# A nanobody against rat glutaredoxin-1

The target was glutaredoxin-1 from Rattus norvegicus: AQEFVNCKIQSGKVVVFIKPTCPYCRKTQEILSQLPFKRGLLEFVDITATNNTNAIQDYLQQLTGARTVPRVFIGKDCIGGCSDLLSMQQNGELTARLKQIGALQL

The starting binder was a nanobody (VHH) of 117 residues: EVQLVESGGGLVQPGRSLTLSCAASGSIVSLYMMGWYRQAPGKQRELVAAIIDYLGSYADSVKGRFTISRDNAKNSIYLQMNSLRPEDTALYYCARWEEDSSTPGYWGQGTQVTVSS

Predicted starting complex, target first:
Amino acid sequence: AQEFVNCKIQSGKVVVFIKPTCPYCRKTQEILSQLPFKRGLLEFVDITATNNTNAIQDYLQQLTGARTVPRVFIGKDCIGGCSDLLSMQQNGELTARLKQIGALQL
Amino acid sequence: EVQLVESGGGLVQPGRSLTLSCAASGSIVSLYMMGWYRQAPGKQRELVAAIIDYLGSYADSVKGRFTISRDNAKNSIYLQMNSLRPEDTALYYCARWEEDSSTPGYWGQGTQVTVSS
Repeated sequence: AQEFVNCKIQSGKVVVFIKPTCPYCRKTQEILSQLPFKRGLLEFVDITATNNTNAIQDYLQQLTGARTVPRVFIGKDCIGGCSDLLSMQQNGELTARLKQIGALQL
Repeated sequence: EVQLVESGGGLVQPGRSLTLSCAASGSIVSLYMMGWYRQAPGKQRELVAAIIDYLGSYADSVKGRFTISRDNAKNSIYLQMNSLRPEDTALYYCARWEEDSSTPGYWGQGTQVTVSS
């Protein structure tokens, strides 16, 4: 589980750990997919695609302080879940942060 | 601390309308999935409507008659209930889901709606 999570998280990239049926995860995907990310710099990782879902969530708890999905990483920094992402979107910080790390097309 | 306070219930005749309100404190409604449950006497609590951002969803029994909405300035959600029927009689609860949970983690105390001749 540790290697699975750690190999996904990269500087300059947005990675979100999700469960496909979760409404908060679907909202998170909607928000981020509307932004003009550079090719390959936005990835949604379905943690239910393997038999290791609980182990992945346990590691996310250890790594970030929460085991819940969505779990949103901007670069190597976990910004939280859907509510945190919505807050950043509503106050303009999301776009600013994504431009700062070079993730968006200009 | 999260508090959810419902209002707007009452006694109405069939075919009439009511608007329920849920004011939130300690929580920003625009950031969470919020909704309405109802519990009729002798029955289990059932989901009526839910909203995340501006997208609403409804139980089949209320589609076309009920509308859920949100007012960010008042930090509130609403349930507009039209064409009320006696089977809509219930205690209506405002609720908020936590992330990665199938059931709400926060509940109001409820507001009674009675539809009777």

The site lay around the target's active-site motif, Cys22 to Cys25. Target helices contributed Pro23, Tyr24, Lys27, Gln57 and a stretch from Cys82 to Gln90, while loops contributed Lys19, Thr68, Val69 and Gly81. The binder met this surface with its three binding loops, CDR1, CDR2 and CDR3. Numbering is sequential along each chain and follows no antibody scheme.

All structures and binding effects described here were computed, not measured. Each design was made from the running best, initially the starting binder, and compared with it.

## The acidic pair of CDR3

The first design carried D100S, which greatly diminished predicted binding. The binder's Asp100 had formed a salt bridge with target Lys19 and a hydrogen bond to Gln57, while resting against Thr68 and Val69. The serine variant could not be placed reliably on the target. A hydroxyl can hydrogen-bond but offers lysine no countercharge, which probably contributed to the loss.

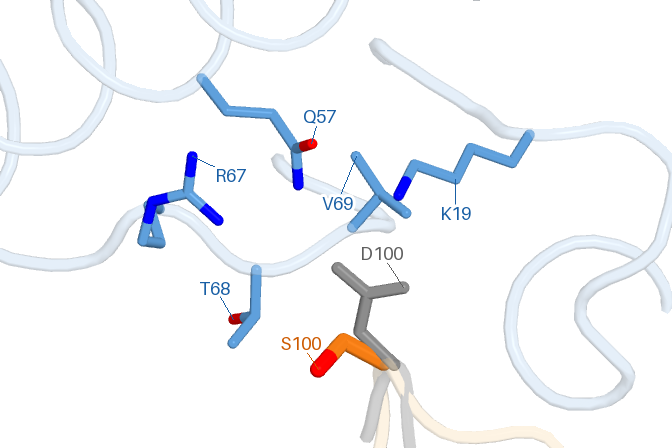
D100S is shown with the old side chain in gray, the new one in orange, and target Lys19, Gln57, Arg67, Thr68 and Val69 in blue. Dashes in these pictures mark polar contacts in a single prediction; the description keeps to bonds found in a majority of the models.

After E99D, predicted binding was far worse than that of the running best. The binder's Glu99 had lain against target Tyr24, Gly81 and Cys82, hydrogen-bonding to the backbone of Cys82 and Ser83 and to the Ser83 side chain. Those last residues begin a helix, where exposed amides suit a carboxylate. Aspartate kept the charge but gave no dependable complex, suggesting that reach mattered too.

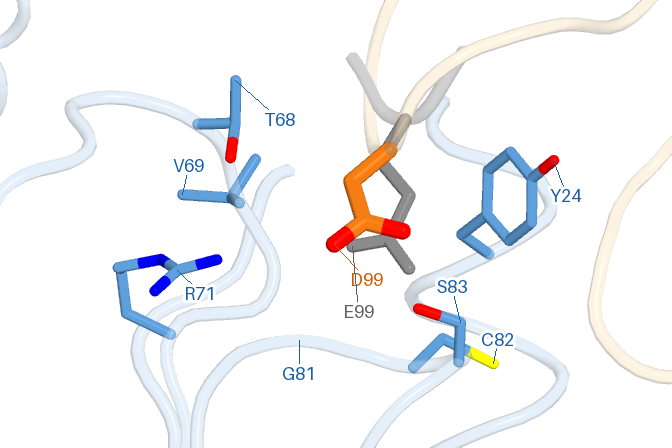
E99D is shown with target residues including Tyr24, Gly81, Cys82 and Ser83.

E99L was computed to be strongly unfavorable for binding. Leucine has roughly the bulk of glutamate, but its side chain cannot accept hydrogen bonds from target Cys82 and Ser83. The binding geometry became uncertain, and the likely reading was that filling the space was not enough.

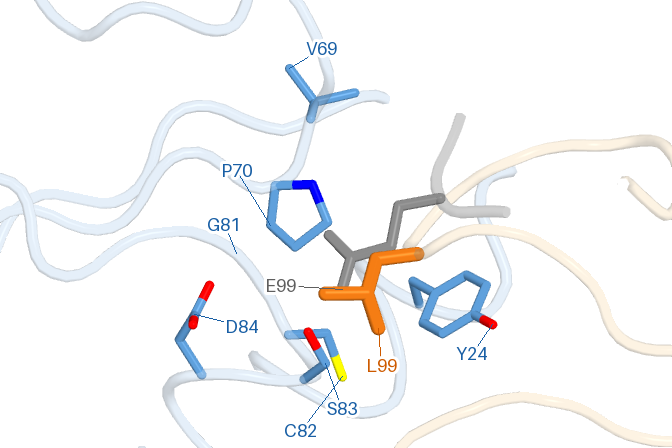
E99L is overlaid on the earlier design's pose, near target Tyr24, Gly81, Cys82 and Ser83.

Modelled binding strength for the L31E and E99S variant seemed far lower than for the running best. In CDR1, Leu31 had nestled against target Ser83, Leu86 and Ser87. The design put a charge in place of this nonpolar contact and shortened the side chain at binder position 99. No trustworthy arrangement emerged, and the two effects could not be separated.

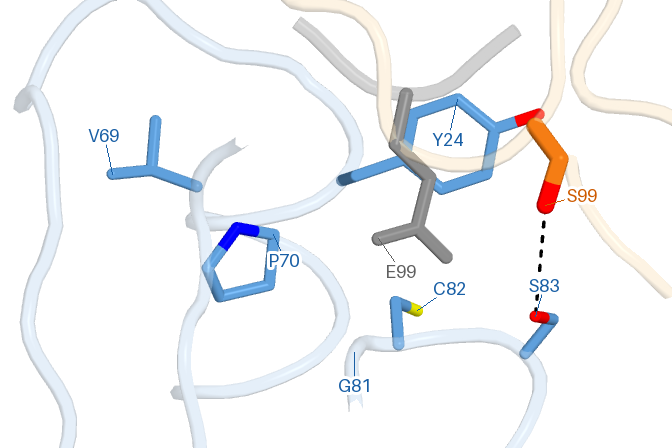
E99S is shown among target Tyr24, Val69, Pro70, Gly81, Cys82 and Ser83.

## CDR1 and its neighbors along the Cys82 helix

Binding was evaluated for L31Y with E98Y, which together hurt it badly in the prediction. The binder's Leu31 had fitted against the target helix, whereas Glu98 in CDR3 had only grazed target Tyr24. The aromatic rings may have crowded the interface, but the variant's placement was unresolved and neither could be blamed alone.

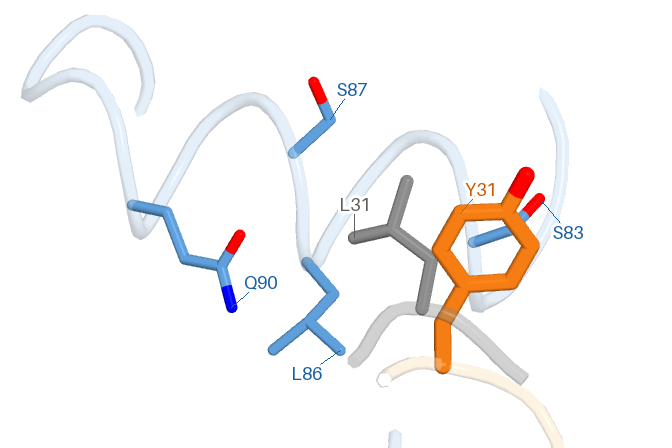
L31Y is shown beside target Ser83, Leu86, Ser87 and Gln90.

Next, S30L and D53Q were examined together, and they diminished predicted binding. Ser30 in CDR1 had hydrogen-bonded to target Gln90, and Asp53 in CDR2 had formed a salt bridge with target Lys27. The substitutions removed the hydroxyl and the charge behind those interactions. The model was too uncertain to show what replaced them.

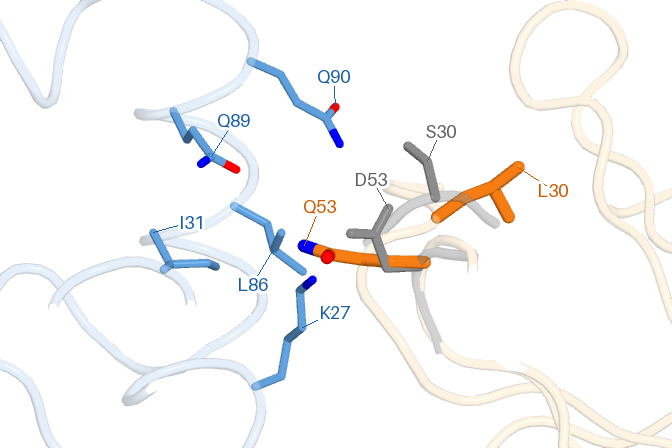
D53Q and S30L are overlaid on the earlier design's pose, near target Lys27, Leu86 and Gln90.

Computed binding after Y32E was much worse than that of the running best. Tyr32 in CDR1 had leaned against target Ser83, and the glutamate variant found no well-defined position. A flexible, charged side chain was probably a poor replacement for the broad ring, which may also have supported the binder's own loops.

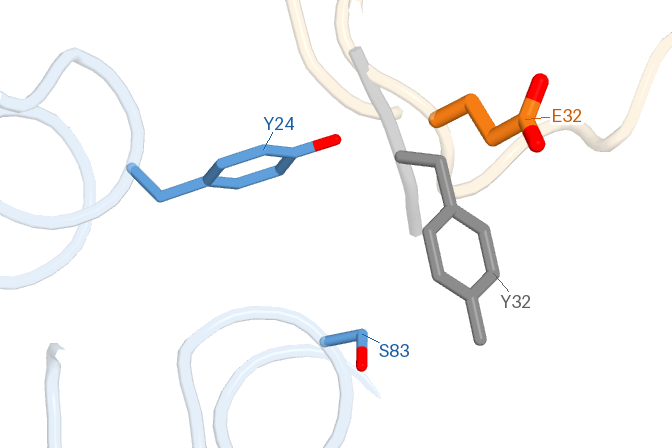
Y32E is shown with target Tyr24 and Ser83.

S30L alone was predicted to be highly unfavorable for binding. Leucine lacks the hydroxyl that had engaged target Gln90, and no reliable complex was obtained. The loss was larger than when D53Q accompanied it, so the leucine could have accounted for that earlier result. The contacts did not explain why the pair fared less badly.

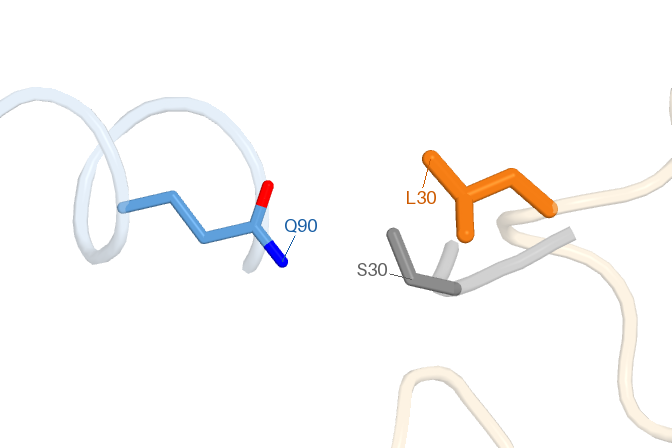
S30L is shown beside target Gln90.

Predicted binding strength for the E99Y variant was far below that of the running best. At the start of the same target helix, a large neutral ring replaced the CDR3 carboxylate that had engaged Cys82 and Ser83. Its contacts could not be established, but the result again suggested a need for both the charge and the shape of glutamate. The starting binder remained the running best.

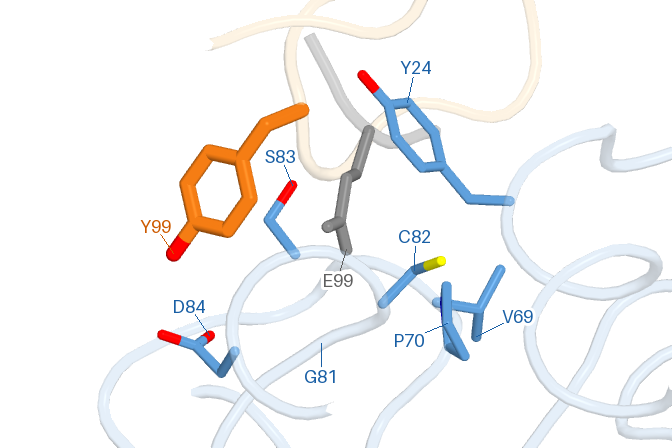
E99Y is shown with target residues including Tyr24, Gly81, Cys82 and Ser83.

## CDR2 around target Lys27

Binding was modelled for L55T, which helped it greatly. Leu55 in CDR2 had made no persistent contact with the target, whereas Thr55 hydrogen-bonded to target Lys27. A small hydroxyl-bearing side chain can accept a bond from the lysine ammonium group, which probably explained the gain. This design became the running best.

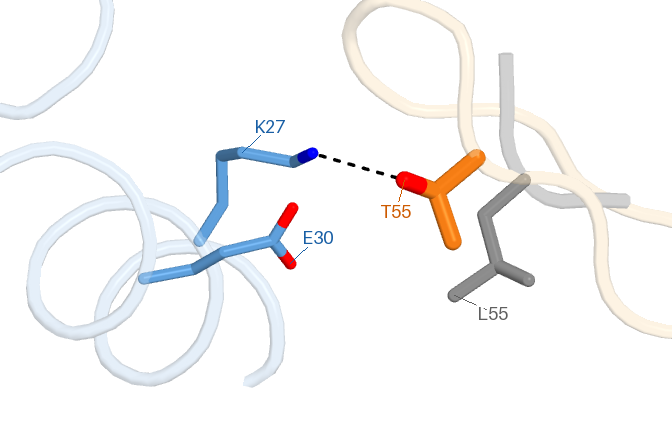
L55T is shown with target Lys27 and Glu30.

Y54T was examined on that background and enhanced predicted binding. The binder's Tyr54 had lacked a stable partner on the target, and Thr54 only brushed target Lys27. So light a contact hardly explained the gain, although a smaller residue may have suited the loop. Thr54 and Thr55 were both carried forward.

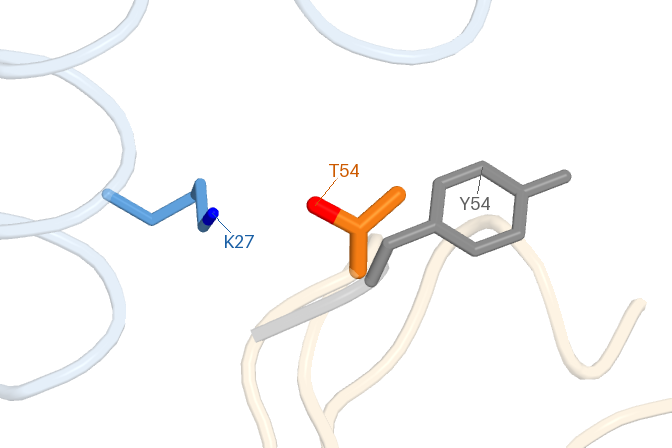
Y54T is shown beside target Lys27.

After T55S and E99V, binding was expected to be far worse than that of the running best. Serine retained a hydroxyl where Thr55 had bonded to target Lys27, but valine could not reproduce the hydrogen bonds of Glu99 to target Cys82 and Ser83. The complex was poorly defined. Earlier designs made E99V the likelier cause, though neither substitution was tested alone.

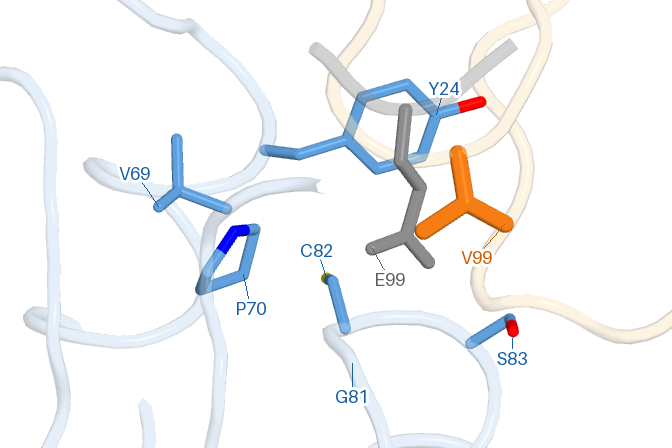
E99V is overlaid on the earlier design's pose, near target Tyr24, Gly81, Cys82 and Ser83.

The combination of I52T and T54V was strongly unfavorable for computed binding. Ile52 in CDR2 had sat against target Tyr24 and Lys27, while Thr54 had just reached that lysine. The design made the first position smaller and more polar and the second nonpolar. Lost packing at position 52 was a plausible cause, but no dependable structure was available to support it.

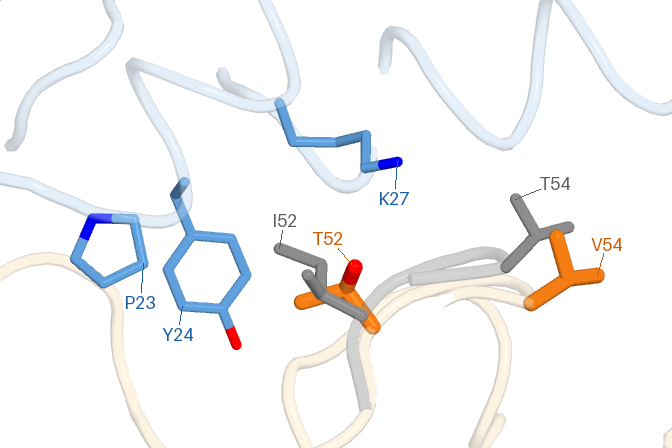
I52T and T54V are overlaid on the earlier design's pose, with target Pro23, Tyr24 and Lys27.

Modelled binding strength for the T54V and D100T variant seemed much lower than for the running best. The binder's Val54 still skimmed target Lys27, but Thr55 lost its hydrogen bond to that residue. In CDR3, Thr100 kept only a contact with target Thr68, giving up the salt bridge to Lys19 and the hydrogen bonds to Gln57 and the Val69 backbone. As with D100S, the missing carboxylate was suspect, although Val54 may have contributed.

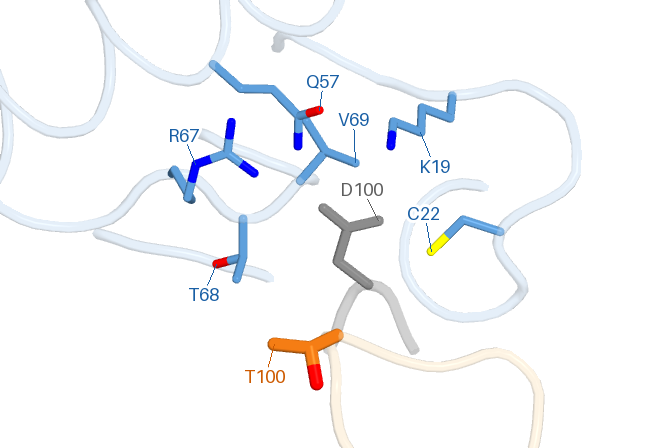
D100T is shown with target residues including Lys19, Gln57, Thr68 and Val69.

## The packing surface at target Tyr24

Binding was computed for I52L, which hurt it severely. The binder's Leu52 still met target Tyr24 and Lys27 and also reached Pro23. Elsewhere, however, binder Ser30 lost its backbone hydrogen bond to target Gln90, Asp53 its contact with target Leu86, and Asp100 its bond to the target's Val69 backbone. In this loop context, altered branching may have shifted the whole binder.

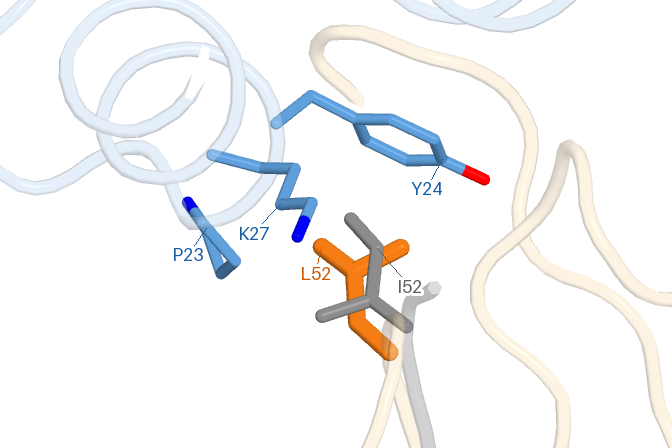
I52L is shown with target Pro23, Tyr24 and Lys27.

I52F and W97I were examined as a pair and sharply diminished predicted binding. The binder's Phe52 stayed against target Tyr24 and Lys27, and Ile97 in CDR3 preserved the backbone hydrogen bond to Tyr24. Yet binder Ser30 no longer bonded to target Gln90, and Asp53 parted from target Leu86. Either change in bulk could have altered how the binder sat.

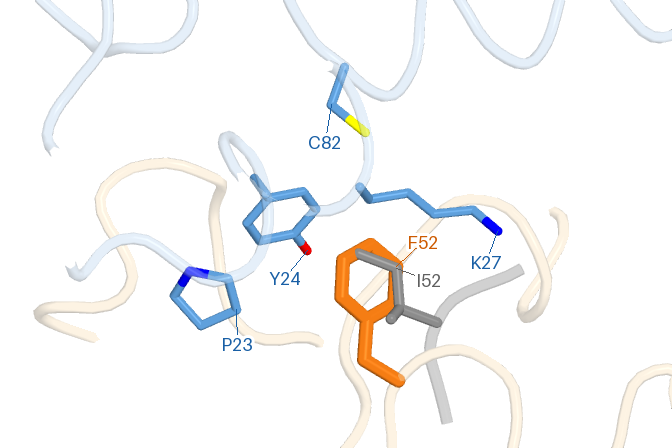
I52F is shown with target Pro23, Tyr24, Lys27 and Cys82.

After I52L and G56I, predicted binding was better than that of the running best. Leu52 lay against target Tyr24 and Lys27, as isoleucine had, and CDR2 position 56 made no lasting target contact before or after. Because I52L alone had fared poorly, the difference lay with Ile56, although its contacts did not explain why. Replacing a flexible glycine may have steadied a loop shape that accommodated leucine. Both substitutions entered the running best.

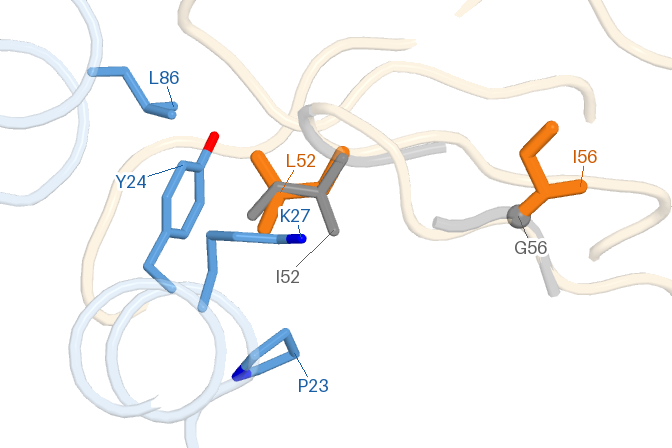
I52L and G56I are shown with target Pro23, Tyr24, Lys27 and Leu86.

## The rim at target Gln90

S30D was unfavorable for modelled binding. The binder's Ser30 had hydrogen-bonded to target Gln90 through both side chain and backbone, while Asp30 kept only the side-chain bond. Together with S30L, this suggested that a small, neutral, polar residue best allowed CDR1 to approach the helix. Serine was retained.

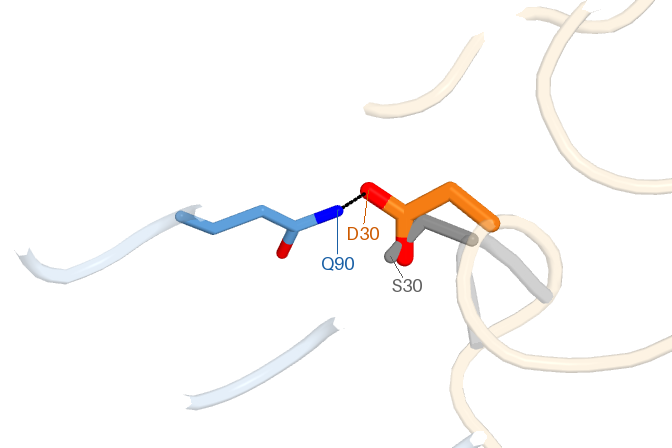
S30D is shown beside target Gln90.

## The interface as a whole

The best design overall carried I52L, Y54T, L55T and G56I. It was predicted to bind far better than the starting binder, and its interface was modelled with confidence.

Its sequence was: EVQLVESGGGLVQPGRSLTLSCAASGSIVSLYMMGWYRQAPGKQRELVAAILDTTISYADSVKGRFTISRDNAKNSIYLQMNSLRPEDTALYYCARWEEDSSTPGYWGQGTQVTVSS

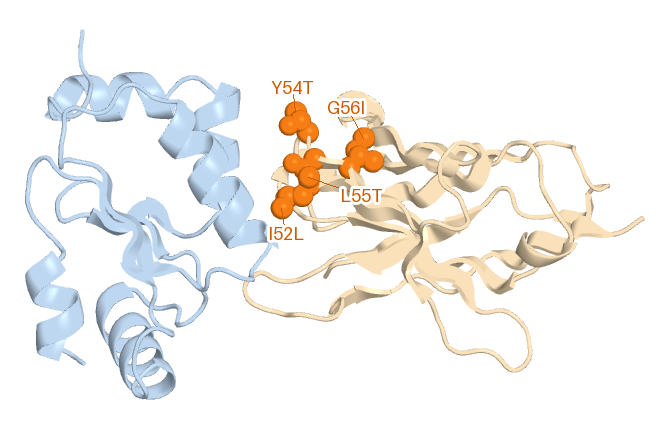
The final complex is shown with the target in pale blue, the binder in pale orange, and the side chains that differ from the start as orange spheres.

The predictions favored two carboxylates in CDR3: Glu99 at the helix start formed by target Cys82 and Ser83, and Asp100 beside target Lys19 and Gln57. Every design that replaced either fared far worse, even when glutamate was merely shortened to aspartate.

Around target Lys27, they favored small polar side chains in CDR2. In the final model, Thr54 and Thr55 both hydrogen-bonded to that lysine, alongside the salt bridge from Asp53. Against target Tyr24, they favored an aliphatic residue at binder position 52, either isoleucine or leucine accompanied by Ile56, while binder Met33 and Trp97 held the tyrosine through backbone hydrogen bonds. Along the target helix from Ser83 to Gln90, the preferred CDR1 kept a small polar Ser30, a nonpolar Leu31 and an aromatic Tyr32, although position 31 was never varied alone.

The changes to avoid, on these predictions, were removing or shortening the CDR3 acids, placing bulk or an acid at binder position 30, trading the Tyr32 ring for an acid, and reshaping position 52 without regard to the rest of its loop.